# Mutating a minibinder against an Alginatibacterium sediminis phosphatase

Our target is a phosphatase from Alginatibacterium sediminis, possibly one domain of the full protein: MSSVIVSQHPIYELTINSESSLFLGPCPGTKDVDLVTSLQDIIHRHCSAVISLITSEEMDKCSVQDLGPQSSTIGMQWFHLPIEDDTVPNAQTMQRFNEVLPRIKQLLAGSENVFIHCMGGSGRTGLIAALILKELGWSDDKAMDAIKHVRPNAFRQIEQQNFVKAYQPKT

We start from this 65-residue minibinder: LTKEELLSFSKRYLKRAPPDMTPEEFKAKVKEQIARMKEYVEKHPHLKKQFSEQDFEDFYKEVMS

A model of the two together, with the target as the first chain:
Amino acid sequence: MSSVIVSQHPIYELTINSESSLFLGPCPGTKDVDLVTSLQDIIHRHCSAVISLITSEEMDKCSVQDLGPQSSTIGMQWFHLPIEDDTVPNAQTMQRFNEVLPRIKQLLAGSENVFIHCMGGSGRTGLIAALILKELGWSDDKAMDAIKHVRPNAFRQIEQQNFVKAYQPKT
Amino acid sequence: LTKEELLSFSKRYLKRAPPDMTPEEFKAKVKEQIARMKEYVEKHPHLKKQFSEQDFEDFYKEVMS
């Protein structure tokens, strides 16, 4: 008599090369798929890391405080880079980004995938995805065009576009 | 997750440990991950039937070798 409806968390692939992708999407646990099931969907895409861009306040409001622990439980590294909604990263978040970036690049070079999310998976997510792509040698135009193809609502905030364009990749 | 996935994903997670981690820090991380796996298995009745303490002991030995 019972039926089990298995919902898939929305996950959108941005192919980097033949071996690795960035996956973009909304916050796990907020799209009618519980947190654990959402994270299972993510690791099944060969993701080895989750980058969460929502603030701790947003996590509390959405009852996903367990994002980090649950990611680790099923075998993904968790990186928290909080960005206020509809804004750009502040200096503290950029310091954290610079600290984790070598690890992200190592995972991608090792044919692992990385999942990036904010709340809706477009604005803040697109911004950080673009920075990562620029660190992999992509131009800002190529990065933003590829992201908009996957997430059409990305880069609607001019400040976010300008941040990506001003970003200087490390060599 | 299946039994095979839980074990293999945990091995991959531990293999990605920072290269400057001390042997004692790594051992603690392995024990922490085993505790997480046990908690996950406890919450999934089908998996409880498939796991024994020997599976976790074998996992520990394999990762620490």

All the structures and binding effects we discuss are computed, and none has been measured.

The site centres on two helical stretches of the target, one carrying Gln40, Ile43 and His44, the other Ser72, Thr73 and Ile74. Beside them lie the target's Gly75, Met76 and Gln77, and further along, Glu112. The binder meets this surface with its N-terminus and its first two helices. Each mutant is made from the best design so far and compared with it.

## The surface around target Thr73 and Ile74

We begin in the binder's second helix, with histidine in place of Gln33, and the modelled interaction gets stronger. The glutamine hydrogen bonds to the backbone of target Ser72 and Thr73, whereas the histidine rests against Thr73. Binder Glu5 also settles against target His44, while binder Arg36 loses touch with target Ser72. A compact ring may suit this surface better than a flexible amide. His33 is carried forward.

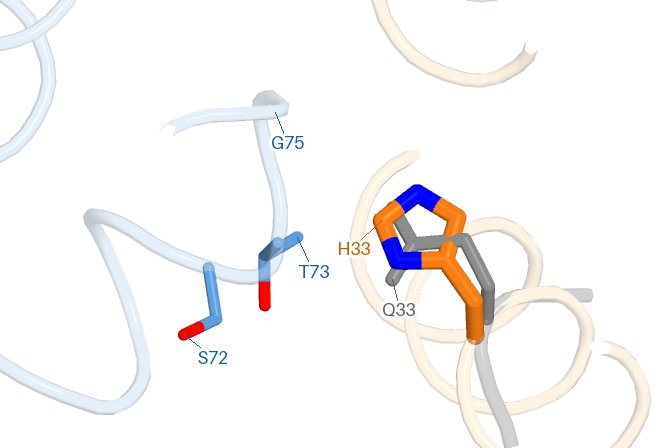
Histidine in place of binder Gln33 near target Ser72, Thr73 and Gly75, with the old side chain gray, the new one orange and target residues blue. Each close-up shows one of several predicted models, with close polar atoms joined by dashes; the text goes by what most predictions agree on, which may be fewer bonds.

Next come glutamate in place of Leu6 and leucine in place of Arg36, a pair predicted to be severely damaging. Beforehand, binder Leu6 only grazes target Thr73 and binder Arg36 lies against it. Afterwards, the binder has no reliable placement. A charge may be unwelcome at position 6, or the arginine may be missed, but we cannot separate the two. Both mutations are dropped.

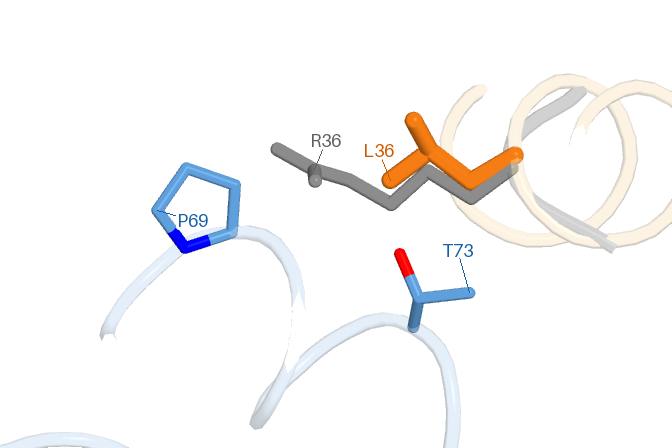
Leucine in place of binder Arg36, drawn on the earlier design's pose near target Pro69 and Thr73.

With phenylalanine in place of Tyr40, the binder is predicted to bind better. Removing the hydroxyl costs a hydrogen bond to target Gln40, but the ring stays against target Thr73 and Ile74 and now meets Val36 as well. Meanwhile, target Gln40 finds a new partner in a backbone hydrogen bond with binder Leu1. This largely nonpolar patch seems to prefer a plain aromatic ring, and we keep Phe40.

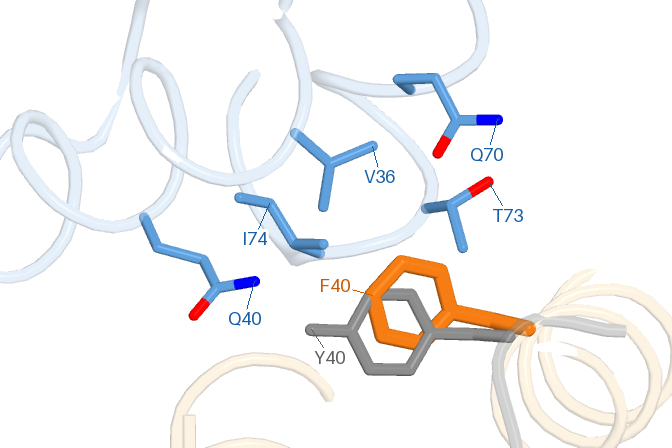
Phenylalanine in place of binder Tyr40, among target Val36, Gln40, Gln70, Thr73 and Ile74.

Threonine in place of Ser10, in the first helix, is predicted to stabilize the complex. The serine hardly reaches target Thr73, while threonine, one methyl group larger, packs against target Ile74. Elsewhere, binder Leu6 joins it on Ile74, binder Arg16 meets target Leu107, and binder His33 hydrogen bonds to the backbone of target Thr73. The methyl probably fills a small gap and helps seat the whole helix. This mutant becomes the best design so far.

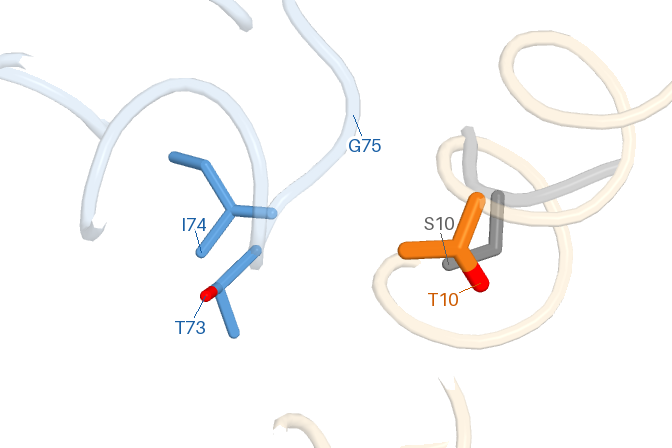
Threonine in place of binder Ser10, beside target Thr73, Ile74 and Gly75.

## The first helix and its flanking loops

Glutamate in place of Asp20 is predicted to be tolerated, with no real change in binding. In this binder loop, neither residue makes lasting contact with the target, and the charge stays the same. We stay with aspartate.

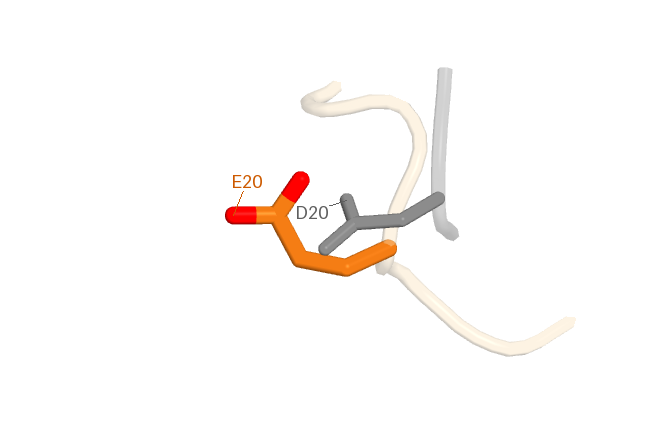
Glutamate in place of binder Asp20, with no target residue close enough to be drawn.

When we put tyrosine in place of Phe9, the modelled interaction stays about as strong. Both rings lie against target Ile43 and His44, so there appears to be room for the hydroxyl but no reward for it. Phe9 remains.

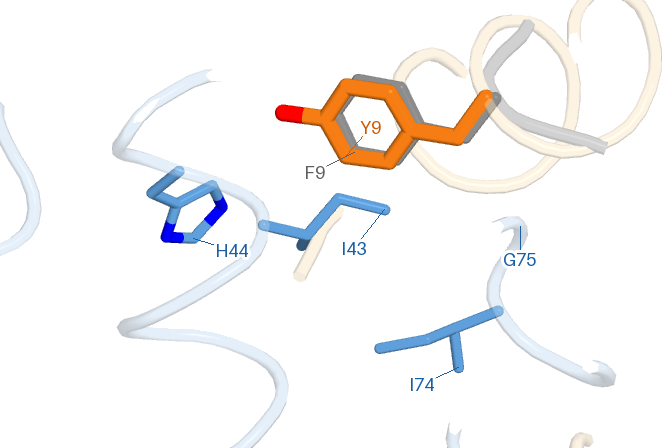
Tyrosine in place of binder Phe9, near target Ile43, His44, Ile74 and Gly75.

Tyrosine in place of Arg12 is predicted to impair binding. The arginine forms a salt bridge with target Glu112. Tyrosine still touches that glutamate and hydrogen bonds to it, but it is neutral. We can infer that the positive charge is what is missed, and we retain the arginine.

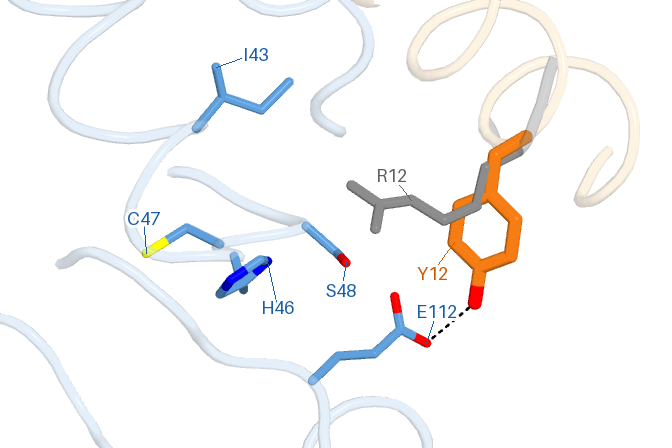
Tyrosine in place of binder Arg12, near target Ile43, His46, Ser48 and Glu112.

Back at position 9, tryptophan in place of Phe9 makes the modelled interaction much weaker. The larger ring still contacts target Ile43 and His44, yet binder Leu1 comes away from target Ile74. Since tyrosine is tolerated here, the trouble may be the width of the fused rings, which could disturb neighbouring packing. The mutation is discarded.

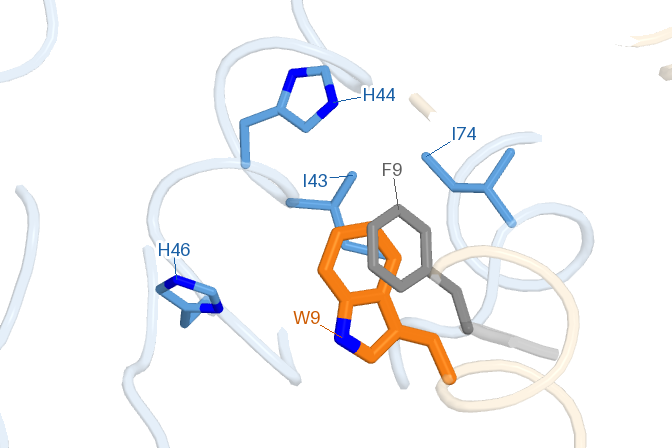
Tryptophan in place of binder Phe9, near target Ile43, His44, His46 and Ile74.

The mutant with histidine in place of Tyr13 is predicted to bind worse. Tyrosine lies across target Gly75, Met76 and Gln77, and histidine keeps the glycine and glutamine but loses Met76. Glycine leaves the backbone exposed, offering a flat surface that the smaller, more polar ring probably covers less well. We keep Tyr13.

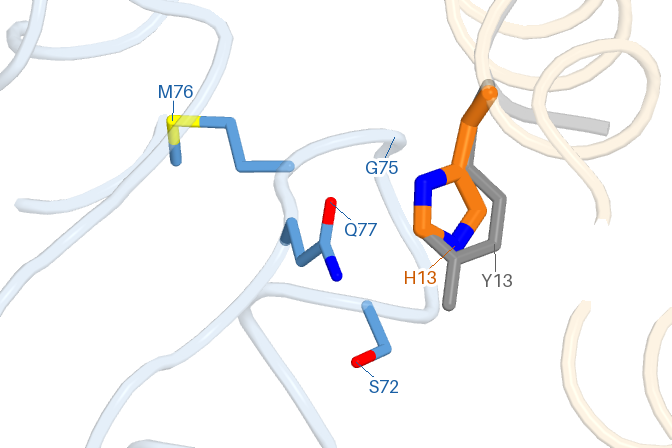
Histidine in place of binder Tyr13, beside target Ser72, Gly75, Met76 and Gln77.

Histidine in place of Thr10 is predicted to destabilize the complex severely. Where threonine fits against target Ile74, histidine leaves us without a dependable model of the bound state. A gap that favors threonine over serine may simply be too small for a ring. Thr10 stays.

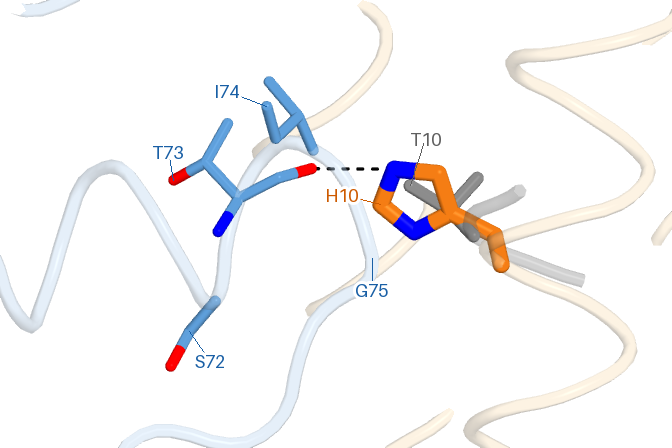
Histidine in place of binder Thr10, near target Ser72, Thr73, Ile74 and Gly75.

Now take histidine in place of Glu5 together with serine in place of Thr10: the modelled interaction gets far weaker. Binder Glu5 both hydrogen bonds to and leans on target His44, which the new histidine only brushes. The serine gives up target Ile74 and scarcely meets Thr73. Binder Leu1 and Leu6 also leave Ile74, and binder Arg16 leaves target Leu107, although binder Arg12 gains a hydrogen bond to target His46. The earlier comparison of serine with threonine suggests that position 10 contributes, but the share due to His5 is unknown. Neither mutation is kept.

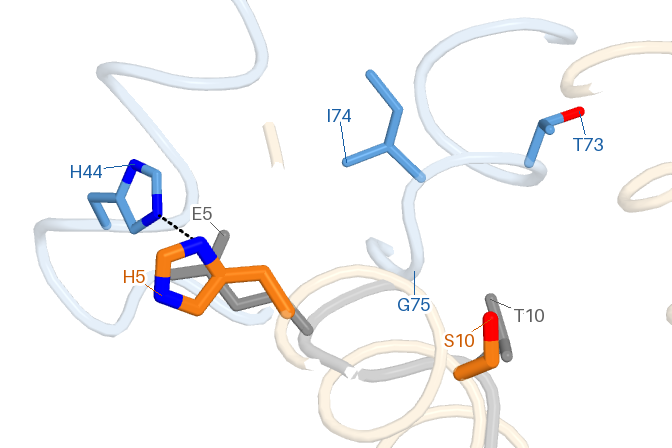
Serine in place of binder Thr10 and histidine in place of binder Glu5, near target His44, Thr73, Ile74 and Gly75.

Lysine in place of Leu6 is predicted to be highly damaging. The leucine makes a hydrophobic contact with target Ile74, and with lysine the binder's position becomes uncertain. Burying a charge against isoleucine is likely to be costly. That would also fit the earlier mutant with glutamate here, though it carried a second mutation. Leu6 is retained.

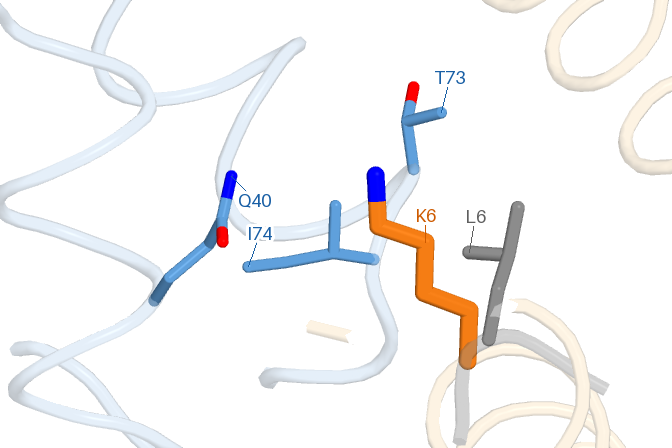
Lysine in place of binder Leu6, drawn on the earlier design's pose near target Gln40, Thr73 and Ile74.

At the N-terminus, tryptophan in place of Leu1 is predicted to impair binding greatly. Leucine sits against target Gln40 and Ile74 and makes a backbone hydrogen bond with Gln40. The mutant yields no trustworthy bound arrangement. Tryptophan is hydrophobic too, so its bulk and shape are the likelier problem, and we keep leucine.

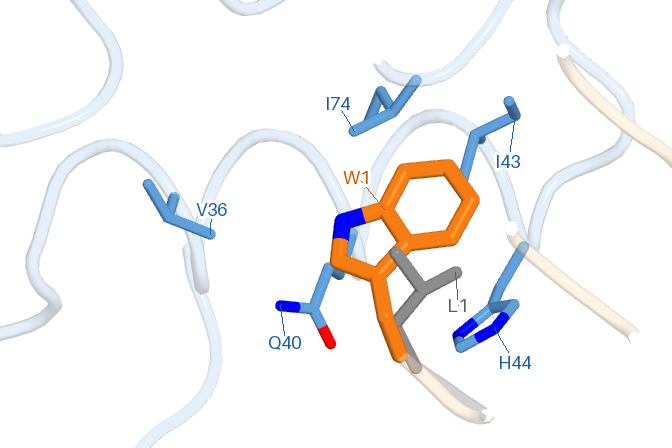
Tryptophan in place of binder Leu1, drawn on the earlier design's pose near target Val36, Gln40, Ile43, His44 and Ile74.

## The hydrophobic centre and its rim

With threonine in place of Phe40, the modelled interaction gets weaker. In the best design so far, this ring spans target Val36, Gln70, Thr73 and Ile74, and threonine offers just a hydrogen bond to Gln70. Binder Tyr13 and Arg36 gain hydrogen bonds to target Ser72 and Thr73, respectively. However, binder Leu1 loses its backbone bond to target Gln40 and its contact with Ile74, and binder Phe9 slips off target His44. The new polar contacts apparently cannot make up for the lost packing, so Phe40 stays.

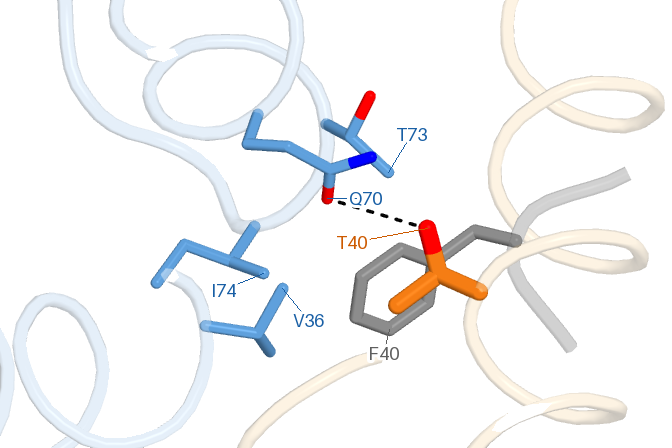
Threonine in place of binder Phe40, near target Val36, Gln70, Thr73 and Ile74.

Valine in place of Phe9 gives a mutant predicted to bind far worse. The short side chain touches target Gly75 instead of Ile43 and His44, and binder Leu1 and Thr10 both lose target Ile74. Position 9 thus seems to have a size window, with valine too small, tryptophan too large, and phenylalanine or tyrosine fitting. We keep phenylalanine.

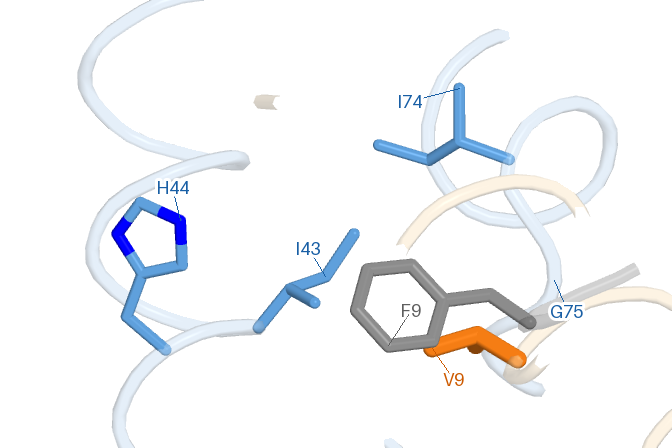
Valine in place of binder Phe9, near target Ile43, His44, Ile74 and Gly75.

Combining lysine in place of Arg16 with valine in place of Phe40 is predicted to destabilize the complex greatly. Binder Arg16 lies along target Leu107 and Glu112 and forms a salt bridge with the latter, while binder Phe40 covers the patch from target Val36 to Ile74. The mutant has no convincing docked position. Shrinking residue 40 plausibly hurts, as it does with threonine, but we cannot tell whether lysine alone could stand in for arginine. Both are set aside.

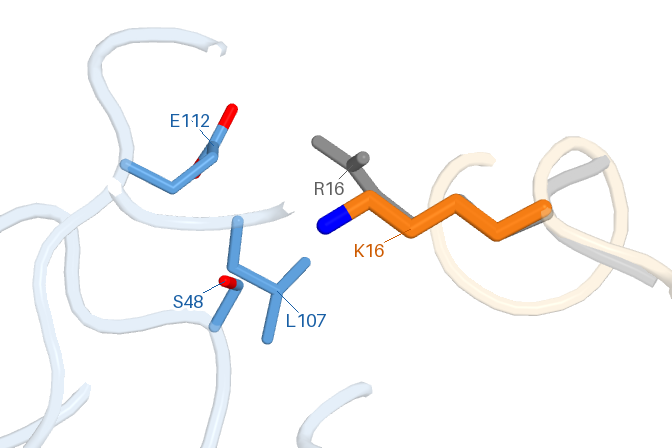
Lysine in place of binder Arg16, drawn on the earlier design's pose near target Ser48, Leu107 and Glu112.

## The binder's loops

Glutamate in place of the binder's own His44, together with methionine in place of Phe51, is predicted to be advantageous. The histidine rests on target Val36, whereas the glutamate only skims target Val36 and Gln40. Neither residue at position 51 holds a contact with the target, and binder Phe9 loses its contact with target His44. These changes do not explain the gain, and neither mutation can be credited alone. Both enter the best design so far.

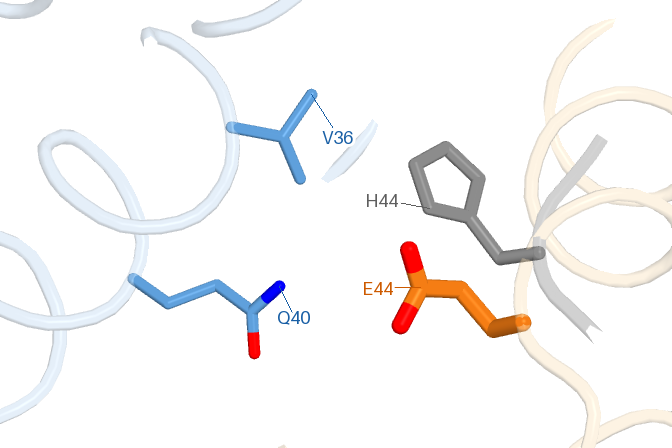
Glutamate in place of binder His44, near target Val36 and Gln40.

Lysine in place of Pro18 is predicted to be very damaging. This loop proline has no persistent contact with the target, yet the mutant cannot be placed with confidence. Interface contacts offer no explanation, though proline may hold the loop after the first helix in a useful shape. Pro18 is retained.

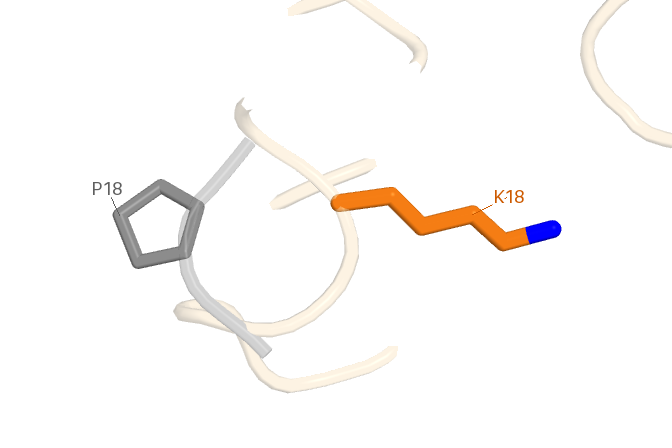
Lysine in place of binder Pro18, drawn on the earlier design's pose with no target residue close enough to show.

## What the target wants

The best design overall carries Thr10, His33, Phe40, Glu44 and Met51. It is predicted to bind far better than the starting design, and its interface is modelled with confidence.

Here is its sequence: LTKEELLSFTKRYLKRAPPDMTPEEFKAKVKEHIARMKEFVEKEPHLKKQMSEQDFEDFYKEVMS

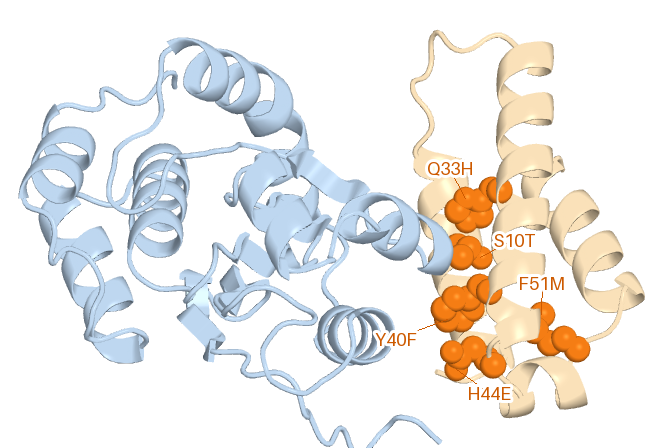
The whole final complex, with the target pale blue, the binder pale orange and the side chains that differ from the start shown as orange spheres.

The predictions favor a closely fitted, uncharged cluster around target Ile74, built from binder Leu1, Leu6, Thr10 and Phe40, with that ring also covering target Val36 and Thr73. They favor phenylalanine or tyrosine at binder position 9 against target Ile43, tyrosine at 13 across target Gly75 to Gln77, and histidine over glutamine at 33 beside target Thr73.

At the rim, the modelled complex pairs binder Arg12 and Arg16 with target Glu112, and binder Glu5 with target His44. Of these, only Arg12 is tested alone, and it is preferred to tyrosine. Binder Glu44 and Met51 are favored as a pair, for reasons the contacts leave open.

The predictions argue against lysine at binder position 6, tryptophan at 1 or 9, histidine at 10 or 13, and small side chains at 9 or 40. They also favor leaving Pro18 in place, even though it has no steady contact with the target.